A surface that sets tryptophan, leucine and proline beside charged groups poses a chemical problem: a binder must cover the greasy side chains without burying polar ones unpaired. Our target, a winged helix-turn-helix transcriptional regulator from Streptomyces atriruber, offers such a surface. Nothing here is measured; the structures and binding effects are all computational predictions.

Target sequence: MTRSRAQDPNVCGVTAAIAVIDGKWKTALLWPLESGPCRPGEMLRLLPGLTEKVLTQALREMEADGLVHREVYDVRPLKTVYSLTDFGRDLCAALAPLSDWGHRRLDRMAEDRDESSSRTAS

Starting binder, a helical miniprotein of 65 residues: MEEFIDLLELALKRSPNSRLALFVLEQFQMKLGKAFYKIRRVIYNSKNKSVKEVIEEVREIIEAQ

Predicted complex (target, then binder):
């Protein structure tokens, strides 16, 4: 019987979630999609260093993981739009407090740097 | 620096929350030096500010270098 990653008794939920967003660009792509449907060209503009090839592969993997939906509109020229699925929106909501925690850690690092400067004067 | 400000403005207009803008900021950490931490605080605390207000605060921080 084949088990999904999320149902493997030896894989914790945090590890499973991290595996879904593993890679440089997947987390970054979630943010423009969180605010609404997004065309590939807009994502390329917002993320300097991202190539069309890497974007296409990342979106394909995200679609396979059930995070995004690809819609092709029958207009001229053809228009492709990506949007979050409900599951993708759930992932964004789960990541928000983690992002907040990360920013508090960055603040602590900045405070530690300032304290070190003051103490070296003594 | 105009490149950073242009991308930051685009990110702020695209997303009503700060997450995309903070991601853009990370890409410029080396260029911004100490200004990075001040700008991060401005963006993190930008909930009730317009995009124009945030961009002006960011410009002031950069110019004060």
């Amino acid at each position: 019987m084949t088990r999904s990653r999320a149902q493997d008794p030896n894989v914790c939920g945090v590890t499973a979630a991290i595996a879904v967003i593993d890679g440089k660009w997947k987390t970054a792509l979630l943010w423009p999609l969180e605010s609404g449907p997004c065309r590939p060209g807009e994502m390329l503009r917002l993320l300097p260093g991202l190539t069309e090839k890497v974007l296409t592969q990342a979106l394909r993997e995200m679609e396979a993981d059930g995070l995004v939906h690809r819609e092709v509109y029958d207009v001229r020229p053809l228009k492709t739009v990506y949007s979050l699925t409900d599951f993708g929106r759930d992932l964004c909501a789960a990541l928000a407090p983690l992002s907040d925690w990360g920013h508090r850690r960055l603040d602590r690092m900045a405070e530690d740097r300032d304290e070190s400067s003051s103490r070296t004067a003594s | 620096m105009e490149e950073f400000i242009d991308l930051l403005e685009l990110a702020l207009k695209r997303s009503p929350n700060s997450r995309l803008a903070l991601f853009v900021l990370e890409q410029f950490q080396m260029k911004l030096g100490k200004a990075f931490y001040k700008i991060r605080r401005v963006i993190y605390n930008s909930k009730n500010k317009s995009v124009k207000e945030v961009i002006e605060e960011v410009r002031e921080i950069i110019e004060a270098q």

Each mutant carries one or more swaps in the binder and is compared with the parent sequence, the best design so far.

## Mutant 1: L7I

Leu7, in the binder's first helix, rests against target Pro48. The L7I variant is predicted to outperform the parent, and replaces it. Isoleucine keeps Pro48 and also reaches target Leu46, so its branching probably fits this nonpolar patch better.

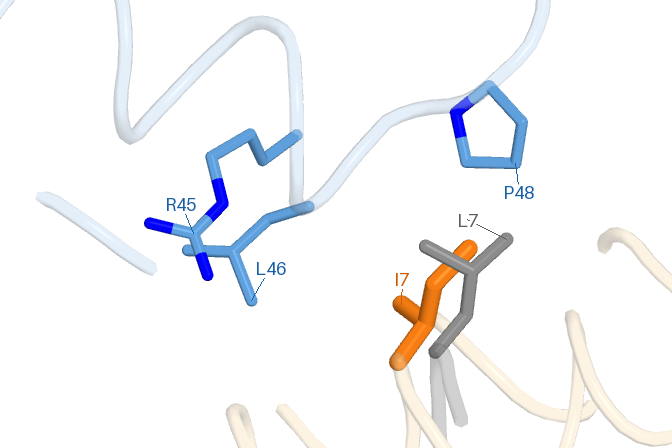
L7I beside target Arg45, Leu46 and Pro48, with the old side chain gray, the new one orange and target residues blue. The close-ups each come from a single predicted structure, whose polar contacts are dashed; the text goes by what most predictions agree on, which may be fewer bonds.

## Mutant 2: L22N+Y37W

Binder Leu22 touches target His103, while binder Tyr37 packs against target Ala110 and Arg113, hydrogen bonding to the latter. L22N+Y37W is predicted to be a wash, so the parent stays. Asparagine still meets His103, and tryptophan keeps only Ala110. The Arg113 contact may matter little, unless the swaps offset each other.

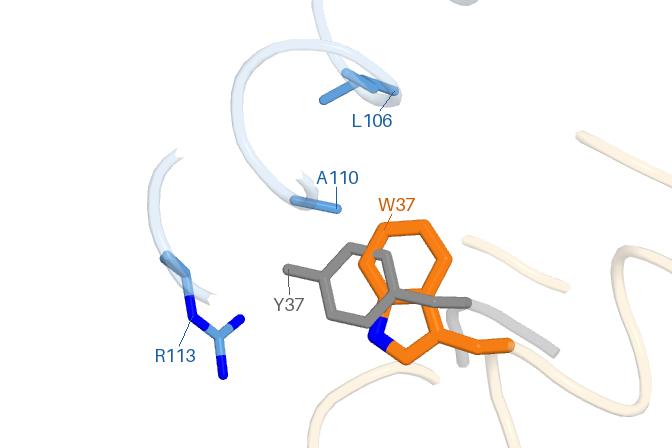
Y37W with target Leu106, Ala110 and Arg113.

## Mutant 3: R19E+Q27L

In the second helix, binder Arg19 lies against target Trp31 and Ala96 and forms a salt bridge with Glu34; binder Gln27 has no lasting contact. R19E+Q27L seems to help predicted binding, and both swaps are kept. Glutamate retains Trp31 and hydrogen bonds to target Ser99 and His103, while leucine covers target Trp25, Leu47 and Pro48. Either the polar pairing or the added nonpolar burial could be responsible.

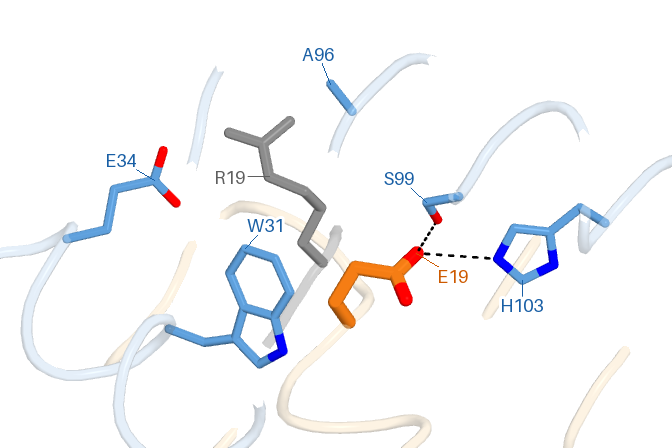
R19E with target Trp31, Glu34, Ser99 and His103.

## Mutant 4: F23L

Binder Phe23, also in the second helix, sits against target Trp25, Ala28 and Leu47. When F23L is introduced, predicted binding declines, and we keep the parent. Leucine touches Ala28 and target Trp31 but gives up Trp25 and Leu47, and binder Arg14 loses several contacts. The smaller side chain probably underfills this hydrophobic space.

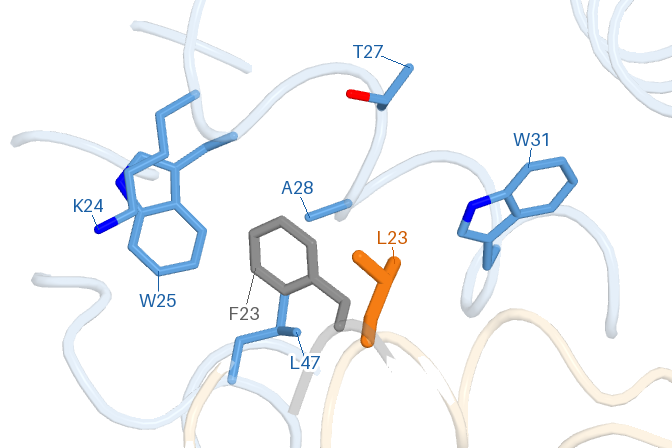
F23L with target Trp25, Ala28, Trp31 and Leu47.

## Mutant 5: E19Q

Binder Glu19 contacts target Trp31 and hydrogen bonds to Ser99 and His103. In the modelled complex, E19Q binds less favorably than the parent and is dropped. Glutamine keeps Trp31 and Ser99. Losing the charge and the His103 bond, with no new polar partner in exchange, may explain the cost.

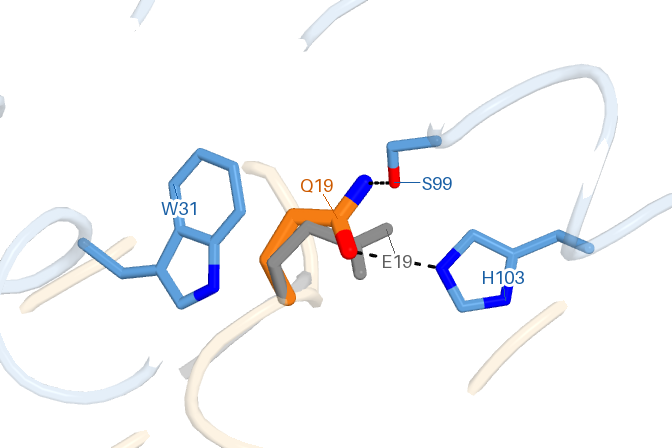
E19Q with target Trp31, Ser99 and His103.

## Mutant 6: R14L+S15L

Binder Arg14, ending the first helix, hydrogen bonds to the target backbone at Pro32, Gly36 and Pro37 and pairs with Glu42. Binder Ser15, in the following loop, grazes target Trp31 and Ser35. The short version for R14L+S15L: much worse predicted binding, so the parent stands. No reliable bound arrangement emerges. Leucine cannot reproduce arginine's polar network, a plausible cause, although Leu15 may contribute.

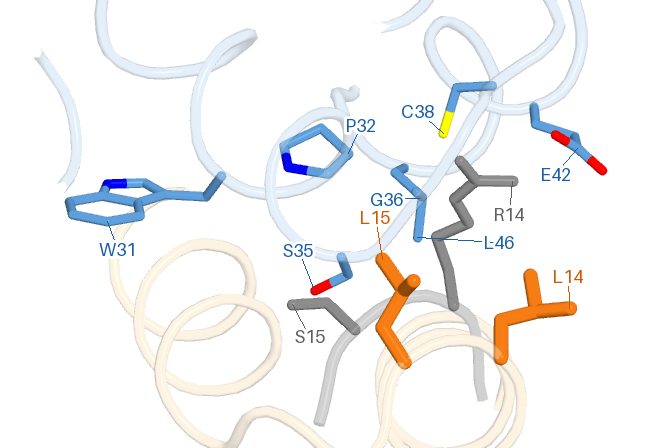
R14L+S15L with target Trp31, Pro32, Ser35, Gly36 and Glu42.

## Mutant 7: A11G+E19Q

Binder Ala11, in the first helix, only brushes target Leu46; binder Glu19 bonds to target Ser99 and His103. The A11G+E19Q variant is predicted to perform far worse than the parent and is discarded. Its placement on the target is uncertain. E19Q alone costs less, so glycine probably adds damage, perhaps by loosening the helix that carries binder Arg14.

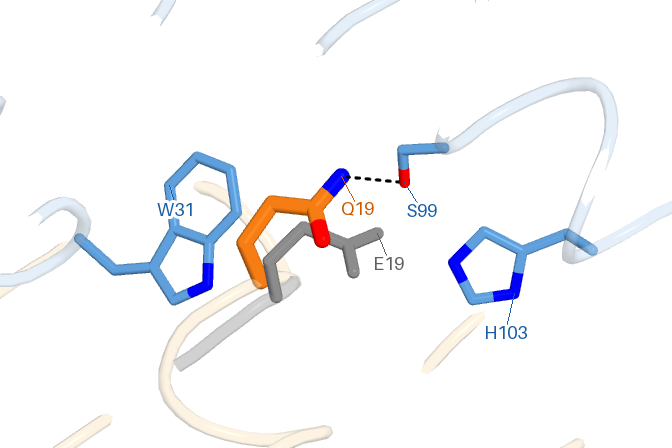
E19Q, from A11G+E19Q, with target Trp31, Ser99 and His103.

## Mutant 8: M30E+N45Y

Neither binder Met30, in the second helix, nor Asn45, in the third, touches the target consistently. M30E+N45Y is a predicted improvement and becomes the parent. Glu30 remains out of contact, while the longer Tyr45 hydrogen bonds to target Asp107. That bond is a reasonable explanation, but neither swap is tested alone.

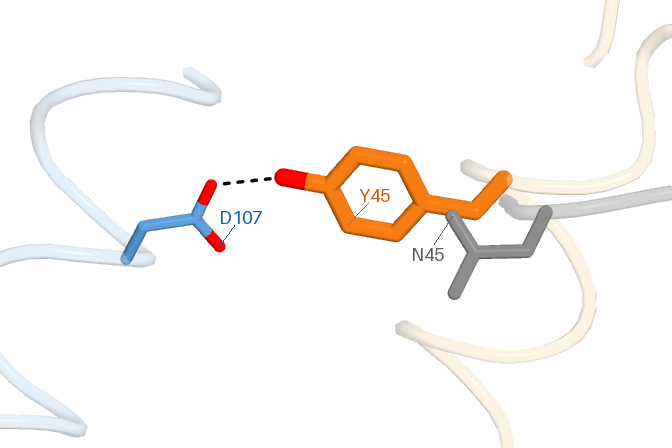
N45Y with target Asp107.

## Mutant 9: L22N+L25A+Y37D+K52E

Binder Leu22 skims target His103, binder Tyr37 leans on target Arg113, and binder Leu25 and Lys52 have no steady partners. Together the swaps seem to help modelled binding, and all four carry forward. Asn22 still skims His103, Asp37 grazes target Leu106 and Ala110, and the other two stay out of contact. Elsewhere, binder Arg40 settles against His103 and binder Tyr44 hydrogen bonds to target Asp100, so the benefit may be indirect.

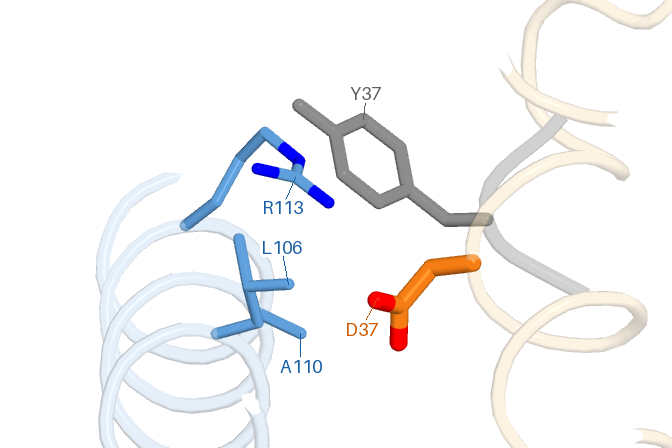
Y37D with target Leu106, Ala110 and Arg113.

## Mutant 10: E19K

This swap reverses the charge of binder Glu19, the partner of target Ser99 and His103. With E19K introduced, predicted binding holds steady, and the parent remains. Lysine loses both hydrogen bonds but lies along target Trp31 and Ala96 and forms a salt bridge with Glu34. Apparently either charge can find a partner here.

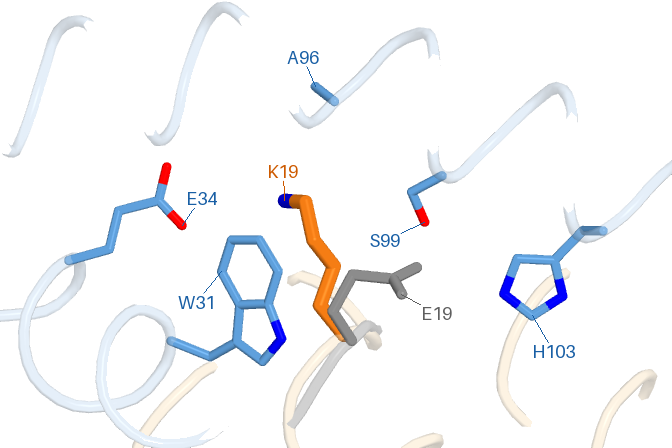
E19K with target Trp31, Glu34, Ala96, Ser99 and His103.

## Mutant 11: S15E+Y44T

Binder Ser15 lightly touches target Trp31 and Ser35; binder Tyr44 bonds to target Asp100 and packs against His103. In the modelled complex, S15E+Y44T binds far less favorably and is set aside. Glu15 meets Trp31 but brings negative charge close to target Glu34. Thr44 loses the Asp100 bond, and binder Arg40 lets go of His103. Repulsion and lost contacts could both contribute.

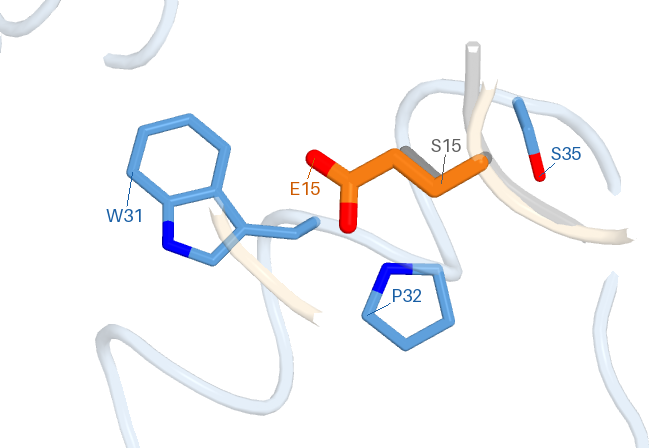
S15E with target Trp31, Pro32 and Ser35.

## Mutant 12: S18P+E60R

Binder Ser18 begins the second helix and Glu60 lies in the fourth; neither holds a target contact. The short version for S18P+E60R: better predicted binding, and a new parent. The new residues also stay off the target, but binder Asn17 and Leu20 now pack against target Trp31, and binder Ser15 bonds to target Ser35. Proline may stiffen the helix start and position its neighbors, though Arg60 could also matter.

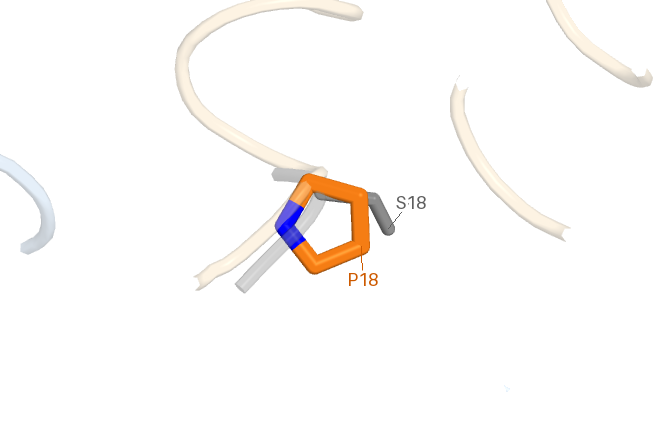
S18P, with no target residue near enough to be drawn.

## Mutant 13: N17R+E19S

Binder Asn17, in the loop, touches target Trp31 and bonds to Glu34; binder Glu19 bonds to target Ser99 and His103. The N17R+E19S variant is predicted to perform on par with the parent, which stays. Both new residues touch Trp31. Arginine forms a salt bridge with Glu34, perhaps compensating for the two hydrogen bonds that serine gives up.

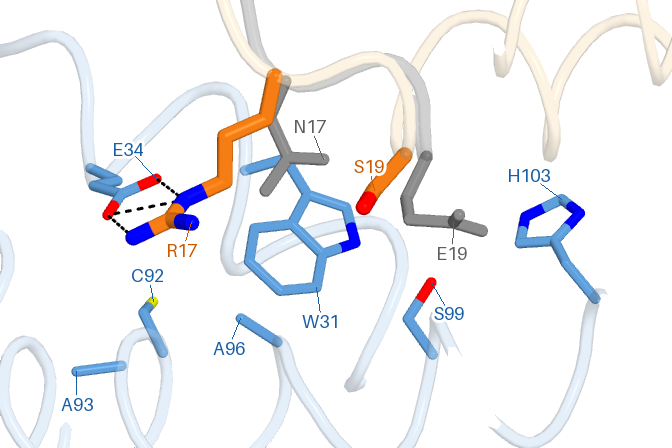
N17R+E19S with target Trp31, Glu34, Ser99 and His103.

## Mutant 14: S15A

Binder Ser15 now hydrogen bonds to target Ser35. S15A is likely a wash for predicted binding and is not adopted. Alanine cannot make that side-chain bond and only grazes target Trp31 and Ser35, suggesting that the bond is worth little.

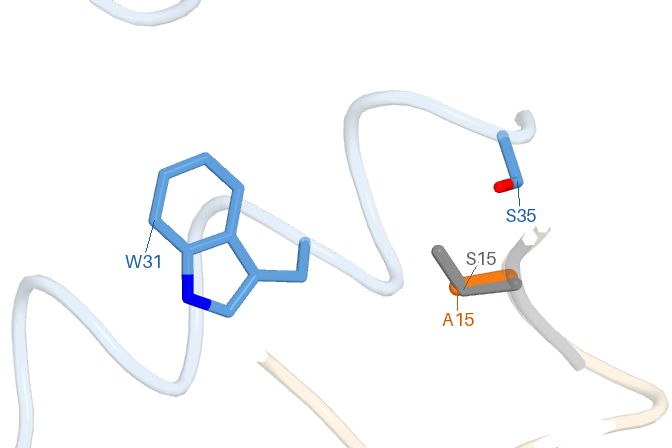
S15A with target Trp31 and Ser35.

## Mutant 15: R14V+E19F

Binder Arg14 ties the target's Gly36 loop to Glu42, and binder Glu19 bonds to target Ser99 and His103. R14V+E19F seems to hurt predicted binding badly, so we keep the parent. Valine retains packing against target Pro32 and Leu46 but loses the salt bridge and the bonds to the target backbone. Phenylalanine covers target Trp31, Ala96 and Ser99 without hydrogen bonding. Nonpolar contact apparently cannot replace these polar links, though the two swaps cannot be separated.

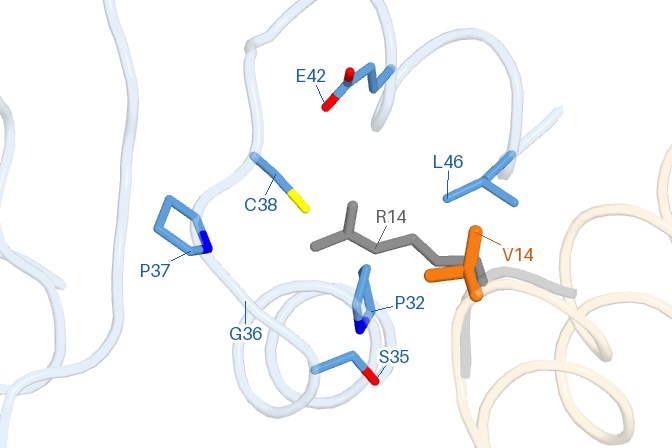
R14V with target Pro32, Gly36, Pro37, Glu42 and Leu46.

## Mutant 16: F23Y+R40T

Binder Phe23 contacts target Lys24, Trp25, Ala28 and Leu47. Binder Arg40, in the third helix, engages target His103 and Leu106 and pairs with Asp107. When F23Y+R40T is introduced, predicted binding declines sharply, and the parent is retained. Tyrosine preserves most of the packing and bonds to the Lys24 backbone, whereas threonine loses all steady contact. Removing arginine is the more obvious suspect, but the added hydroxyl may also cost something.

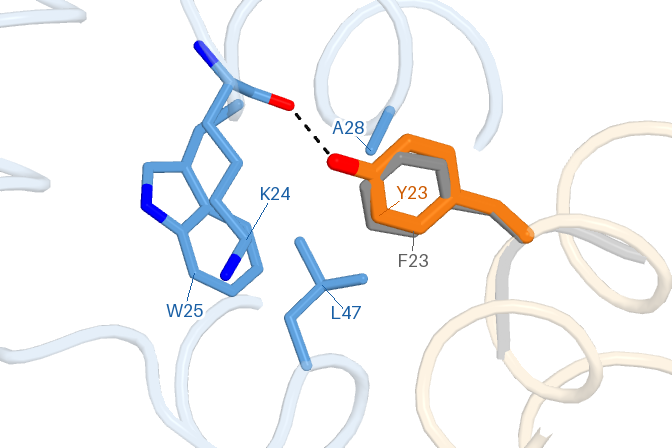
F23Y with target Lys24, Trp25, Ala28 and Leu47.

## Mutant 17: L20W+N22Q

Binder Leu20 nestles among target Trp31, Pro32 and Leu46, and binder Asn22 skims target His103. In the modelled complex, L20W+N22Q binds far less favorably and is dropped. Tryptophan meets the same three residues and glutamine packs against His103, but binder Ile7 loses Leu46 and binder Arg14 loses Pro32. The bulky ring may push the first helix away, although it is not tested alone.

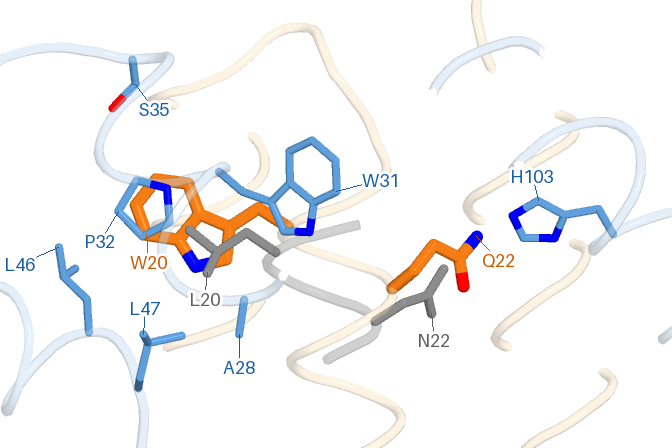
L20W+N22Q with target Trp31, Pro32, Leu46 and His103.

## What the target wants

The best design overall is mutant 12, predicted to bind far better than the start, with a confidently modelled interface.

Final sequence: MEEFIDILELALKRSPNPELANFVAELFQEKLGKAFDKIRRVIYYSKNKSVEEVIEEVRRIIEAQ

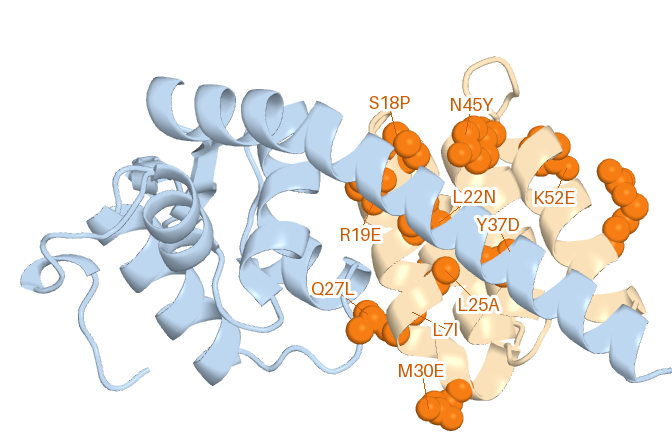
The whole final complex, with the target pale blue, the binder pale orange and side chains that differ from the start as orange spheres.

The predictions favor a fitted hydrophobic center: binder Ile7, Leu20, Phe23 and Leu27 over target Trp25, Ala28, Trp31, Pro32, Leu46, Leu47 and Pro48. Position 23 prefers an aromatic ring to leucine, while position 20 appears to suit a medium-sized side chain.

Around that center, they favor long polar side chains. Binder Arg14 engages the target's loop backbone and Glu42, and binder Arg40, Arg41, Tyr44 and Tyr45 address target His103 and Asp107. Binder position 19 accepts either charge, pairing with target Ser99 and His103 or with Glu34, and position 15 accepts small residues.

The predictions argue against leucine at binder position 23, glutamine at 19 and probably glycine at 11. On evidence from paired swaps only, they also discourage replacing Arg14 or Arg40, shortening Tyr44, adding bulk at 20, and placing an acid at 15 near target Glu34.